# Ranking antibody variants against a Marinobacterium protein

The target is a nucleotidyltransferase domain-containing protein from an unclassified Marinobacterium.

Target sequence: MPELSIESLSLSEAELNTVKKILAAEVPNISVLAFGSRVKGNPRKYSDLDLALLTHTPLSLSETARLKDAFDSSNLVWPVDITDWATTSERFRAIINENFVRIQ

Starting antibody Fv, numbered sequentially along each chain: VH: QVQLVQSGAEVKKPGASVKVSCKASGYTFTSYVMHWVRQAPGQGLEWVGWIIVILNIAFYAQKFRGRVTMTRDTSISTAYMELSRLRSDDTAVYYCARGLTPDNSSALAYWGRGTLVTVSS VL: QAVLTQPPSVSGAPGQRVTISCTGSSSNIGADNDVHWYQQLPGTAPKLLIYGNNKRPSGVPDRFSGSKSGTSASLAITGLQAEDEADYYCQSVDRSLNTVVFGGGTQLTVL

The predicted pose of the binder on its target:
Amino acid sequence: MPELSIESLSLSEAELNTVKKILAAEVPNISVLAFGSRVKGNPRKYSDLDLALLTHTPLSLSETARLKDAFDSSNLVWPVDITDWATTSERFRAIINENFVRIQ
Amino acid sequence: QVQLVQSGAEVKKPGASVKVSCKASGYTFTSYVMHWVRQAPGQGLEWVGWIIVILNIAFYAQKFRGRVTMTRDTSISTAYMELSRLRSDDTAVYYCARGLTPDNSSALAYWGRGTLVTVSS
Amino acid sequence: QAVLTQPPSVSGAPGQRVTISCTGSSSNIGADNDVHWYQQLPGTAPKLLIYGNNKRPSGVPDRFSGSKSGTSASLAITGLQAEDEADYYCQSVDRSLNTVVFGGGTQLTVL
Repeated sequence: MPELSIESLSLSEAELNTVKKILAAEVPNISVLAFGSRVKGNPRKYSDLDLALLTHTPLSLSETARLKDAFDSSNLVWPVDITDWATTSERFRAIINENFVRIQ
Repeated sequence: QVQLVQSGAEVKKPGASVKVSCKASGYTFTSYVMHWVRQAPGQGLEWVGWIIVILNIAFYAQKFRGRVTMTRDTSISTAYMELSRLRSDDTAVYYCARGLTPDNSSALAYWGRGTLVTVSS
Repeated sequence: QAVLTQPPSVSGAPGQRVTISCTGSSSNIGADNDVHWYQQLPGTAPKLLIYGNNKRPSGVPDRFSGSKSGTSASLAITGLQAEDEADYYCQSVDRSLNTVVFGGGTQLTVL
């Protein structure tokens, strides 16, 4: 099944709460998926968290920057990579659909 | 040669549910989003929601959350919209419509002919 | 309730130019979101007429044109013909609602 339960996401409860809090503050009306190594298993200690925002139209440059700045200013010790669904290639969309977890 | 063939007209009583189907052909079904739009008699167009077909993830206008479910079956290239707890003001023609391109999902390029759902006592 | 505002009706004589306005807000058209336009002939499904503010799909005559400025958009029809008698809808995306939004529609009558 491409969609996995939240228990499959390799984040501590505190880390997940931080991610959810930032997303709710910055992009409250956009659904967000996690994908990549933290969903597929075997992440390194500092592996990126890969997020896909399920947008109707692309975020503006300022919206994207604000979201990235919020994560960069947080206590998370690894990078958060933001993928905007509206601008993502069909090939990369298929990669996301291999395994994902809904966060928001 | 893109075609969206919708299921036939339905007559329902208040409180019932209806499930409208939209069979797609002439394109790669999973590459596009599918919108659902309704139009009450004599009224304008009202967006109900859309489904990202490849993910099986749908988004609904606030008015319909809790009563609408959008799904699809990729093995038969068919999208579905189910509306529950029907009321008389749900009487409308319900359209499926495909996004223009994979990269332009907000323009509704191809429309089905519509499915009339009549809700009456 | 329509988020985008259109005049309920417009009219013109054959050969004339008419415009249909579409007024939005900073959360939709003003958020640099594209405006699309649809023509709906009586008893038929809507048809995409203009997309991306000003682009015509194949088969749409060049007498139909669109523009966008600020929080508003406009559809212009030149050389008005009897077959243009229809309902016209503008459409965009609203960032605040995170939904597709339509105008209330404009009934064009050809006199």

All structures and binding outcomes here are computed rather than measured.

Candidate 1. Heavy-chain S31D is predicted to bind far less tightly than the starting design. Heavy-chain Ser31, in CDR-H1, hydrogen bonds to target Glu90. The mutant yields no reliable model, but aspartate would plausibly put one negative charge against another.

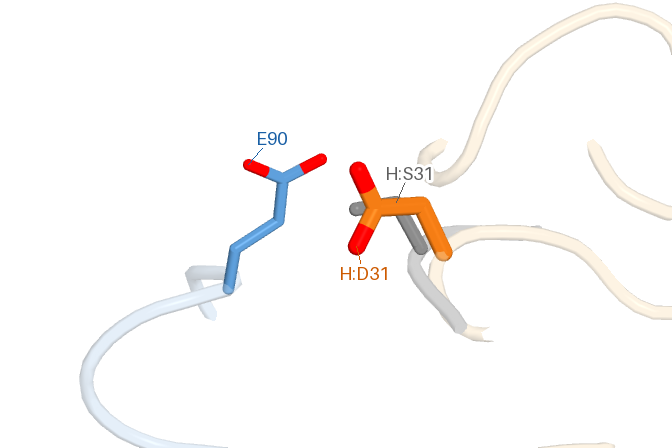
Heavy-chain S31D beside target Glu90, with the old side chain in gray, the new one in orange and the target in blue. In every panel, a dashed line is a polar contact in that particular model; a bond that most other predictions lack is treated as absent in the text.

Candidate 2. After heavy-chain V53P + light-chain V100M, predicted binding deteriorates. Neither valine, in CDR-H2 and CDR-L3 respectively, touches the target consistently, and the mutant's placement is uncertain, so contacts do not explain the loss.

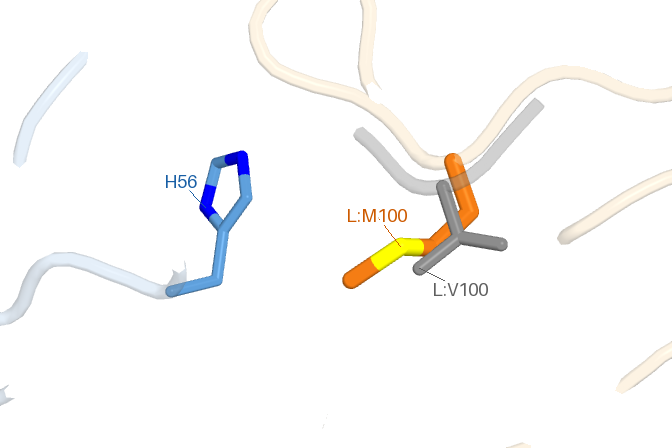
Light-chain V100M with target His56.

Candidate 3. The computed affinity of heavy-chain F59I comes out about even with the start, which remains the current lead. This CDR-H2 phenylalanine rests against target Ser31 and Leu54, whereas isoleucine only grazes them and His56. Light-chain Asn98 gains contact with target Ile30 while heavy-chain Ile57 loses target Arg102, so the changes may offset one another.

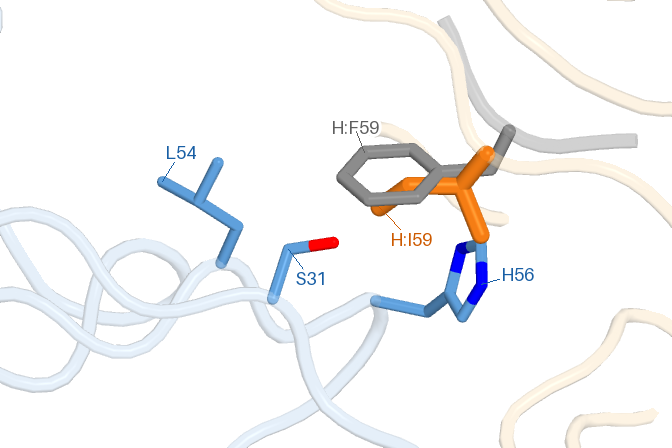
Heavy-chain F59I with target Ser31, Leu54 and His56.

Candidate 4. Heavy-chain I52M + light-chain S96N does essentially nothing to modelled binding and is not kept. In CDR-H2, methionine covers target Leu54 and Trp85 as isoleucine does. In CDR-L3, position 96 still bonds to target Asn29 through its backbone, which needs no particular side chain. Heavy-chain Trp47 and Ile57 lose target His56 and Arg102, respectively, at no evident net cost.

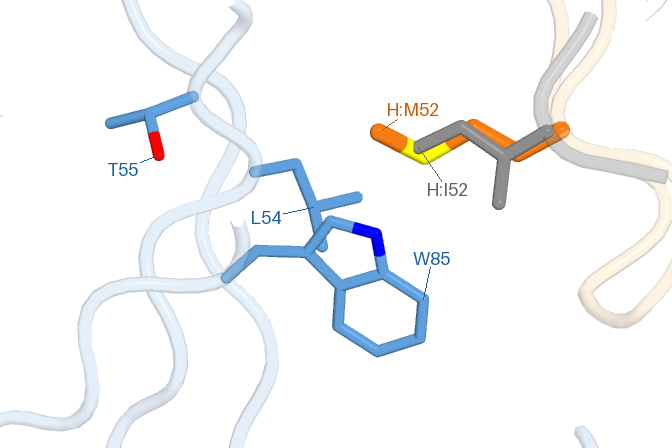
Heavy-chain I52M with target Leu54, Thr55 and Trp85.

Candidate 5. For heavy-chain F59Y + light-chain N98F, the predicted effect is strongly unfavorable. Light-chain Asn98, in CDR-L3, hydrogen bonds to the backbone of target Asn29 and, through its own backbone, to target His56. Phenylalanine adds bulk and cannot make the first bond, while tyrosine adds a hydroxyl to the ring lying against target Ser31 and Leu54. No dependable structure emerges, and either mutation could contribute.

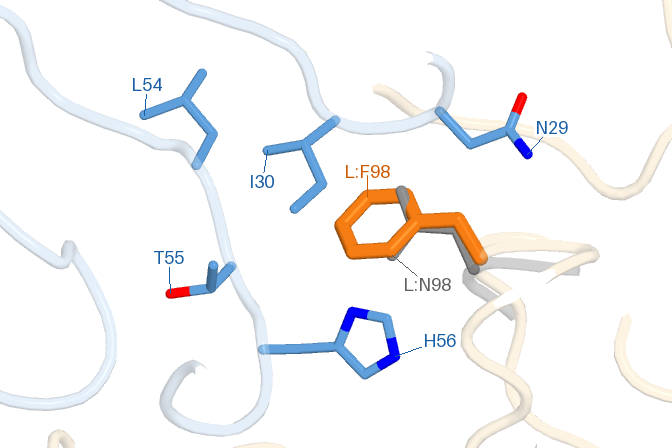
Light-chain N98F with target Asn29, Ile30, Leu54, Thr55 and His56.

Candidate 6. Light-chain V100L is predicted to bind more tightly than the start and becomes the current lead. Valine makes no lasting contact here, but leucine, one carbon longer, reaches target His56. That added packing probably explains the gain. Heavy-chain Phe59 also shifts from target Ser31 and Leu54 to Asn29.

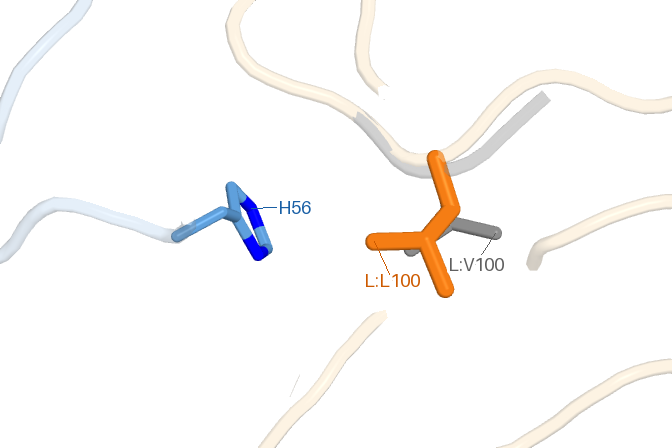
Light-chain V100L with target His56.

Candidate 7. With light-chain R95W, modelled binding falls below that of the current lead. This CDR-L3 arginine forms a salt bridge with target Glu63, hydrogen bonds to the backbone of target Pro58 and lies against Leu59. Tryptophan keeps only packing against Glu63, and light-chain Asn33 loses its bond to target Thr57. A neutral ring seems a poor substitute for a positive charge beside this acidic helix residue.

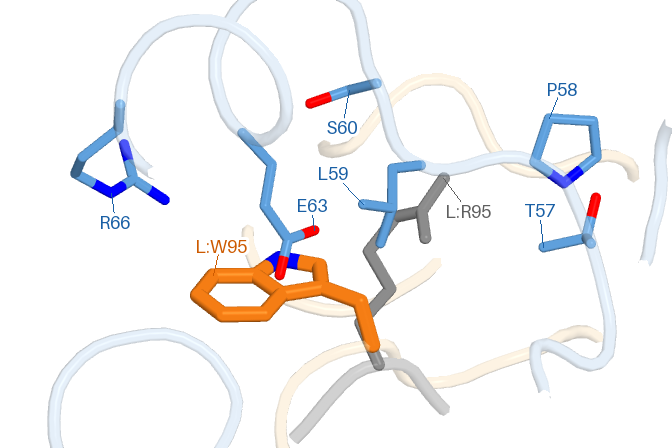
Light-chain R95W with target Thr57, Pro58, Leu59 and Glu63.

Candidate 8. The computed affinity of heavy-chain L55G + P102E comes out far behind the current lead. Heavy-chain Leu55, in CDR-H2, nestles among target Leu33, Leu54, Trp85, Asn97 and Phe100, while Pro102, in CDR-H3, bonds through its backbone to target Arg93. The mutant cannot be placed reliably. Glycine would vacate a largely hydrophobic patch and glutamate might repel nearby target Glu90, but their effects cannot be separated.

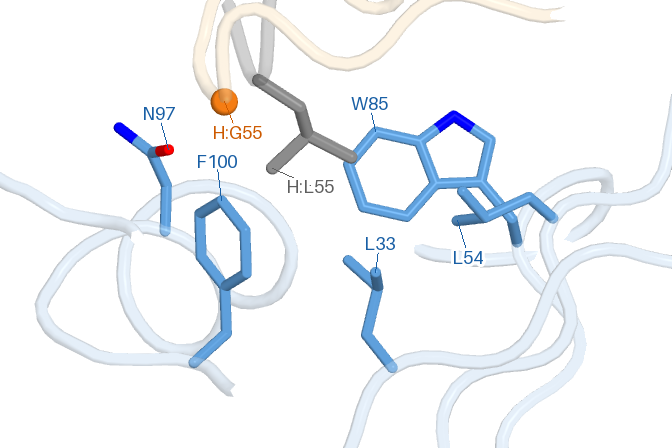
Heavy-chain L55G with target Leu33, Leu54, Trp85, Asn97 and Phe100.

Candidate 9. Heavy-chain W50Y + light-chain T99G reduces predicted binding. Heavy-chain Trp50, in CDR-H2, spans target Thr55 and His56, while the smaller tyrosine reaches only His56. Position 99, in CDR-L3, just brushes that histidine before and after. Heavy-chain Trp47 loses target His56, light-chain Asn33 loses its bond to target Thr57, and heavy-chain Phe59 returns to its starting partners. Thinner coverage of this target loop may explain the pair's decline.

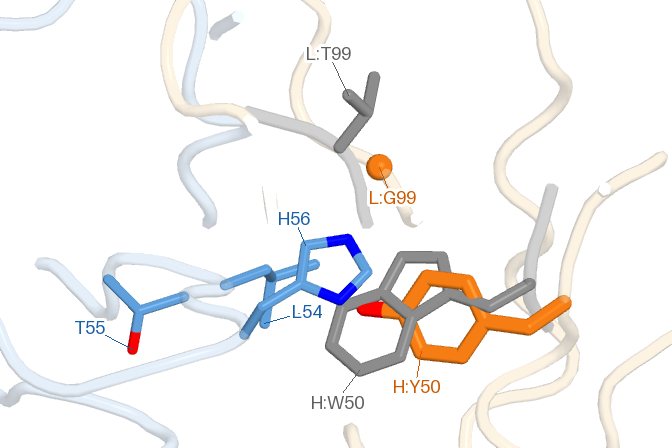
Heavy-chain W50Y + light-chain T99G with target Leu54, Thr55 and His56.

Candidate 10. Heavy-chain W50R has a strongly unfavorable effect on computed binding. Arginine adds hydrogen bonds to target His56 and the backbone of target Leu54, but gives up packing against Thr55. Heavy-chain Ile57 loses target Leu33, light-chain Arg95 loses target Leu59, and heavy-chain Phe59 again shifts back. The new bonds apparently cannot replace a broad aromatic surface, perhaps because burying a charge is costly.

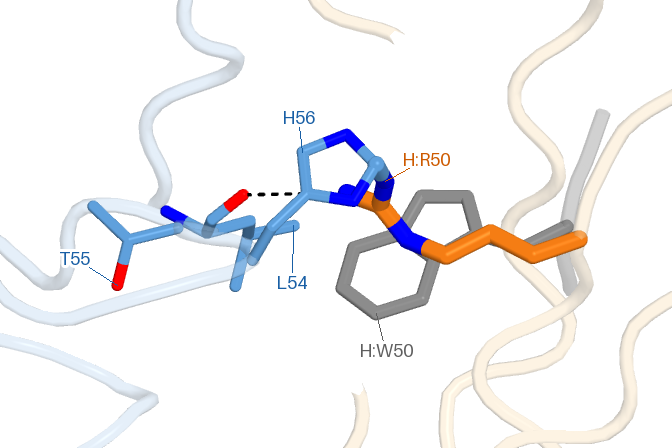
Heavy-chain W50R with target Leu54, Thr55 and His56.

Candidate 11. Heavy-chain I52Q + F59Q is expected to bind less tightly than the current lead. Heavy-chain Gln52 still touches target Trp85 and adds a hydrogen bond to it, but loses target Leu54. Heavy-chain position 59 trades target Asn29 for Ser31. Replacing two hydrophobic side chains with amides may cost more in packing and displaced water than the bond repays.

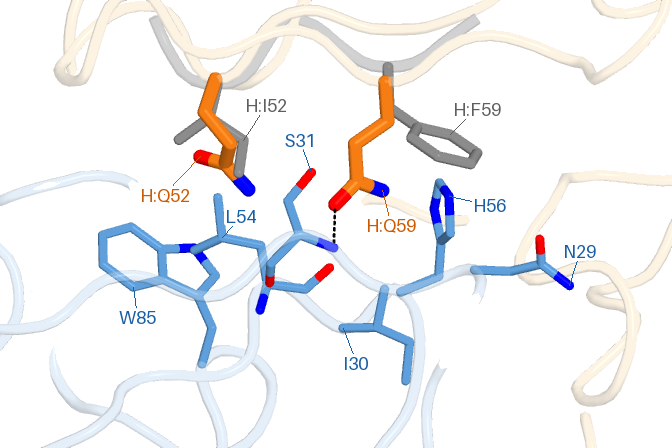
Heavy-chain I52Q + F59Q with target Asn29, Ser31, Leu54 and Trp85.

Candidate 12. After heavy-chain S106P + light-chain S96Y, predicted binding improves, and both mutations join light-chain V100L in the current lead. In CDR-H3, serine only skims target Thr57, whereas proline sits against target His56 and may also stiffen its own loop. The tyrosine preserves the backbone bond to target Asn29. The new packing is a plausible reason, though neither mutation is tested alone.

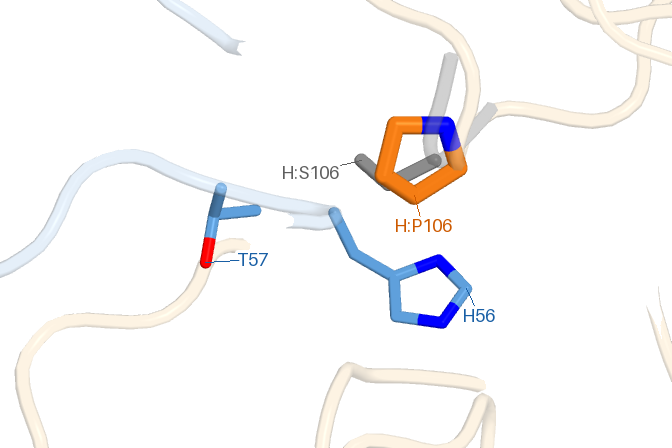
Heavy-chain S106P with target His56 and Thr57.

Candidate 13. Heavy-chain L55H finishes far behind the current lead in modelled affinity. There is no trustworthy structure to inspect, but histidine's flat, polar ring probably fits poorly where leucine meets target Leu33, Leu54, Trp85, Asn97 and Phe100. Unlike candidate 8, this ties the loss to a single position.

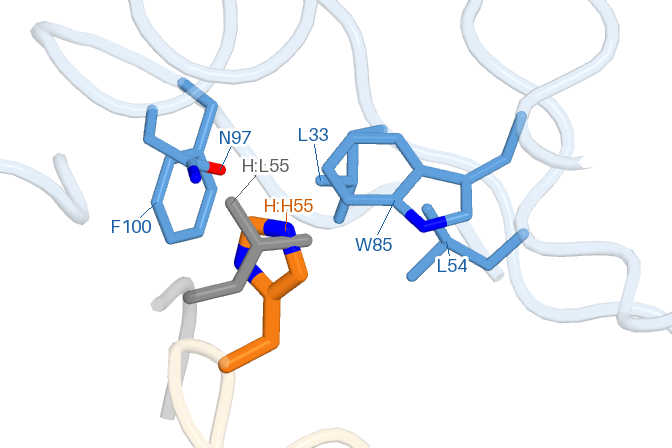
Heavy-chain L55H with target Leu33, Leu54, Trp85, Asn97 and Phe100.

Candidate 14. Heavy-chain N56G + light-chain L100M weakens predicted binding. Heavy-chain position 56, in CDR-H2, has no persistent target contact with either residue, while the methionine barely reaches target His56, which leucine packs against. Looser packing, a more flexible glycine-containing loop, or both could be responsible.

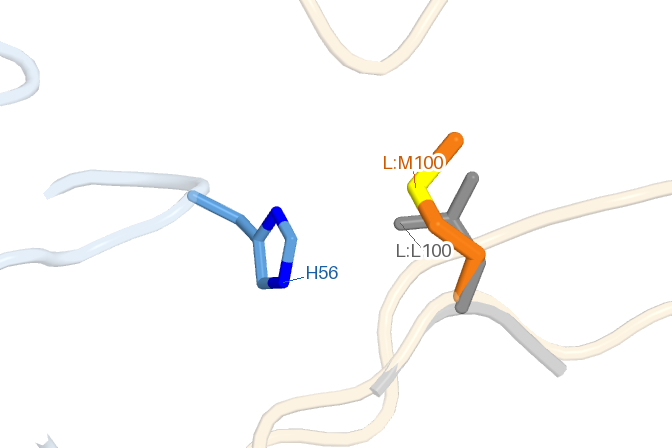
Light-chain L100M with target His56.

Candidate 15. The computed effect of light-chain N98D is strongly unfavorable. Aspartate resembles asparagine in shape but lacks its hydrogen bond donor, and it loses the bond to the backbone of target Asn29 along with packing against Asn29 and Ile30. Heavy-chain Trp47 and Ile57 also lose contacts, and Phe59 shifts back. Both the aspartate and heavy-chain Trp50 gain bonds to target His56, apparently too little to replace the amide.

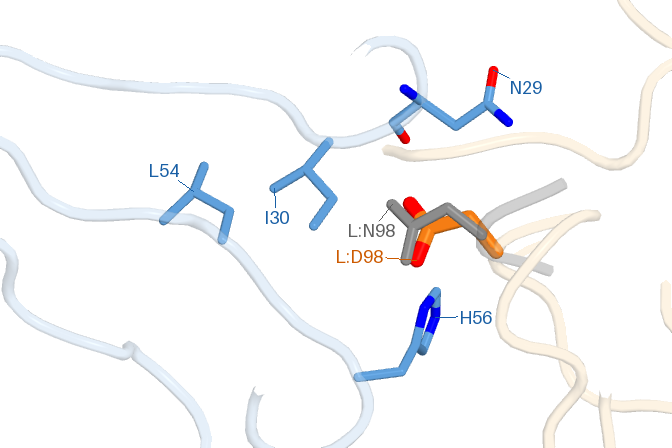
Light-chain N98D with target Asn29, Ile30, Leu54 and His56.

Candidate 16. Heavy-chain I54L + P102I is predicted to bind more tightly than the current lead, and both mutations are kept. In CDR-H2, Ile54 contacts target Trp85 and Asn97, with a backbone bond to the latter. Leucine instead lies against target Arg93 and Asn97. In CDR-H3, Pro102 by now only grazes target Arg93, whereas isoleucine meets target Glu90. Together they may fit this helical surface better, since even charged side chains offer carbon atoms to pack against.

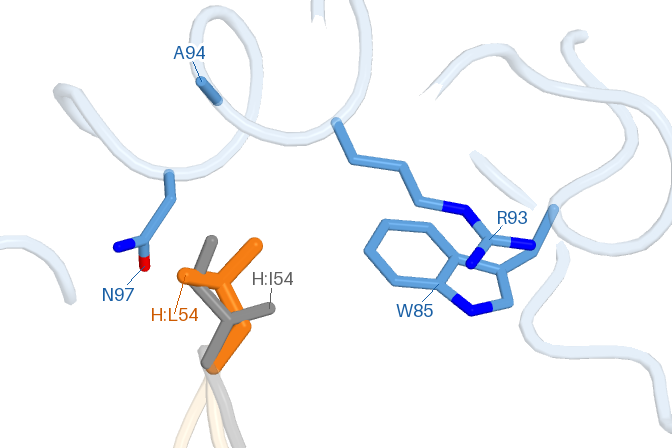
Heavy-chain I54L with target Trp85, Arg93, Ala94 and Asn97.

Candidate 16 is the best design overall, with a confidently modelled interface and far better predicted binding than the start. It carries heavy-chain I54L + P102I + S106P and light-chain S96Y + V100L.

Final sequence: VH: QVQLVQSGAEVKKPGASVKVSCKASGYTFTSYVMHWVRQAPGQGLEWVGWIIVLLNIAFYAQKFRGRVTMTRDTSISTAYMELSRLRSDDTAVYYCARGLTIDNSPALAYWGRGTLVTVSS VL: QAVLTQPPSVSGAPGQRVTISCTGSSSNIGADNDVHWYQQLPGTAPKLLIYGNNKRPSGVPDRFSGSKSGTSASLAITGLQAEDEADYYCQSVDRYLNTLVFGGGTQLTVL

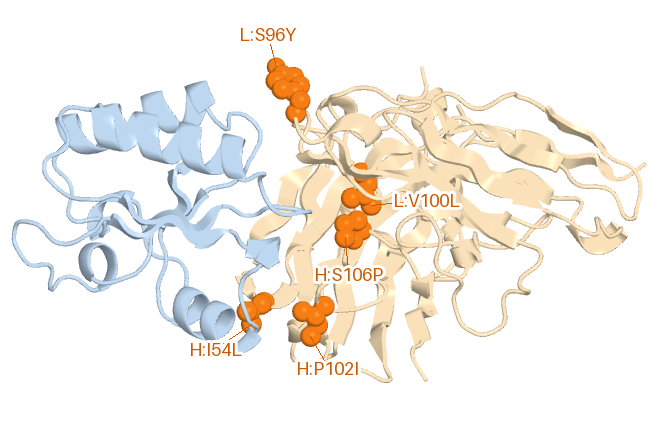
The final complex, with the target in pale blue, the antibody in pale orange and side chains that differ from the start as orange spheres.

Against this target, the predictions favor hydrophobic CDR-H2 side chains over the patch around target Leu54, Trp85 and Phe100. On the heavy chain, that means Leu55, Ile57 and isoleucine at 52, where methionine also appears tolerable. Heavy-chain Leu54 and Ile102 are favored as a pair against target Glu90, Arg93 and Asn97. Target His56 is best surrounded by close packing from heavy-chain Trp47, Trp50 and Pro106 and light-chain Val93 and Leu100, although Pro106 is tested only alongside light-chain Tyr96.

The favored polar partners are specific: neutral heavy-chain Ser31 for target Glu90, positive light-chain Arg95 for target Glu63, and the amide of light-chain Asn98 for the backbone of target Asn29. Heavy-chain 59 and light-chain 96 allow some variety. The predictions argue against aspartate at heavy-chain 31 or light-chain 98, histidine at heavy-chain 55, tryptophan at light-chain 95, and trading established hydrophobic packing for extra hydrogen bonds.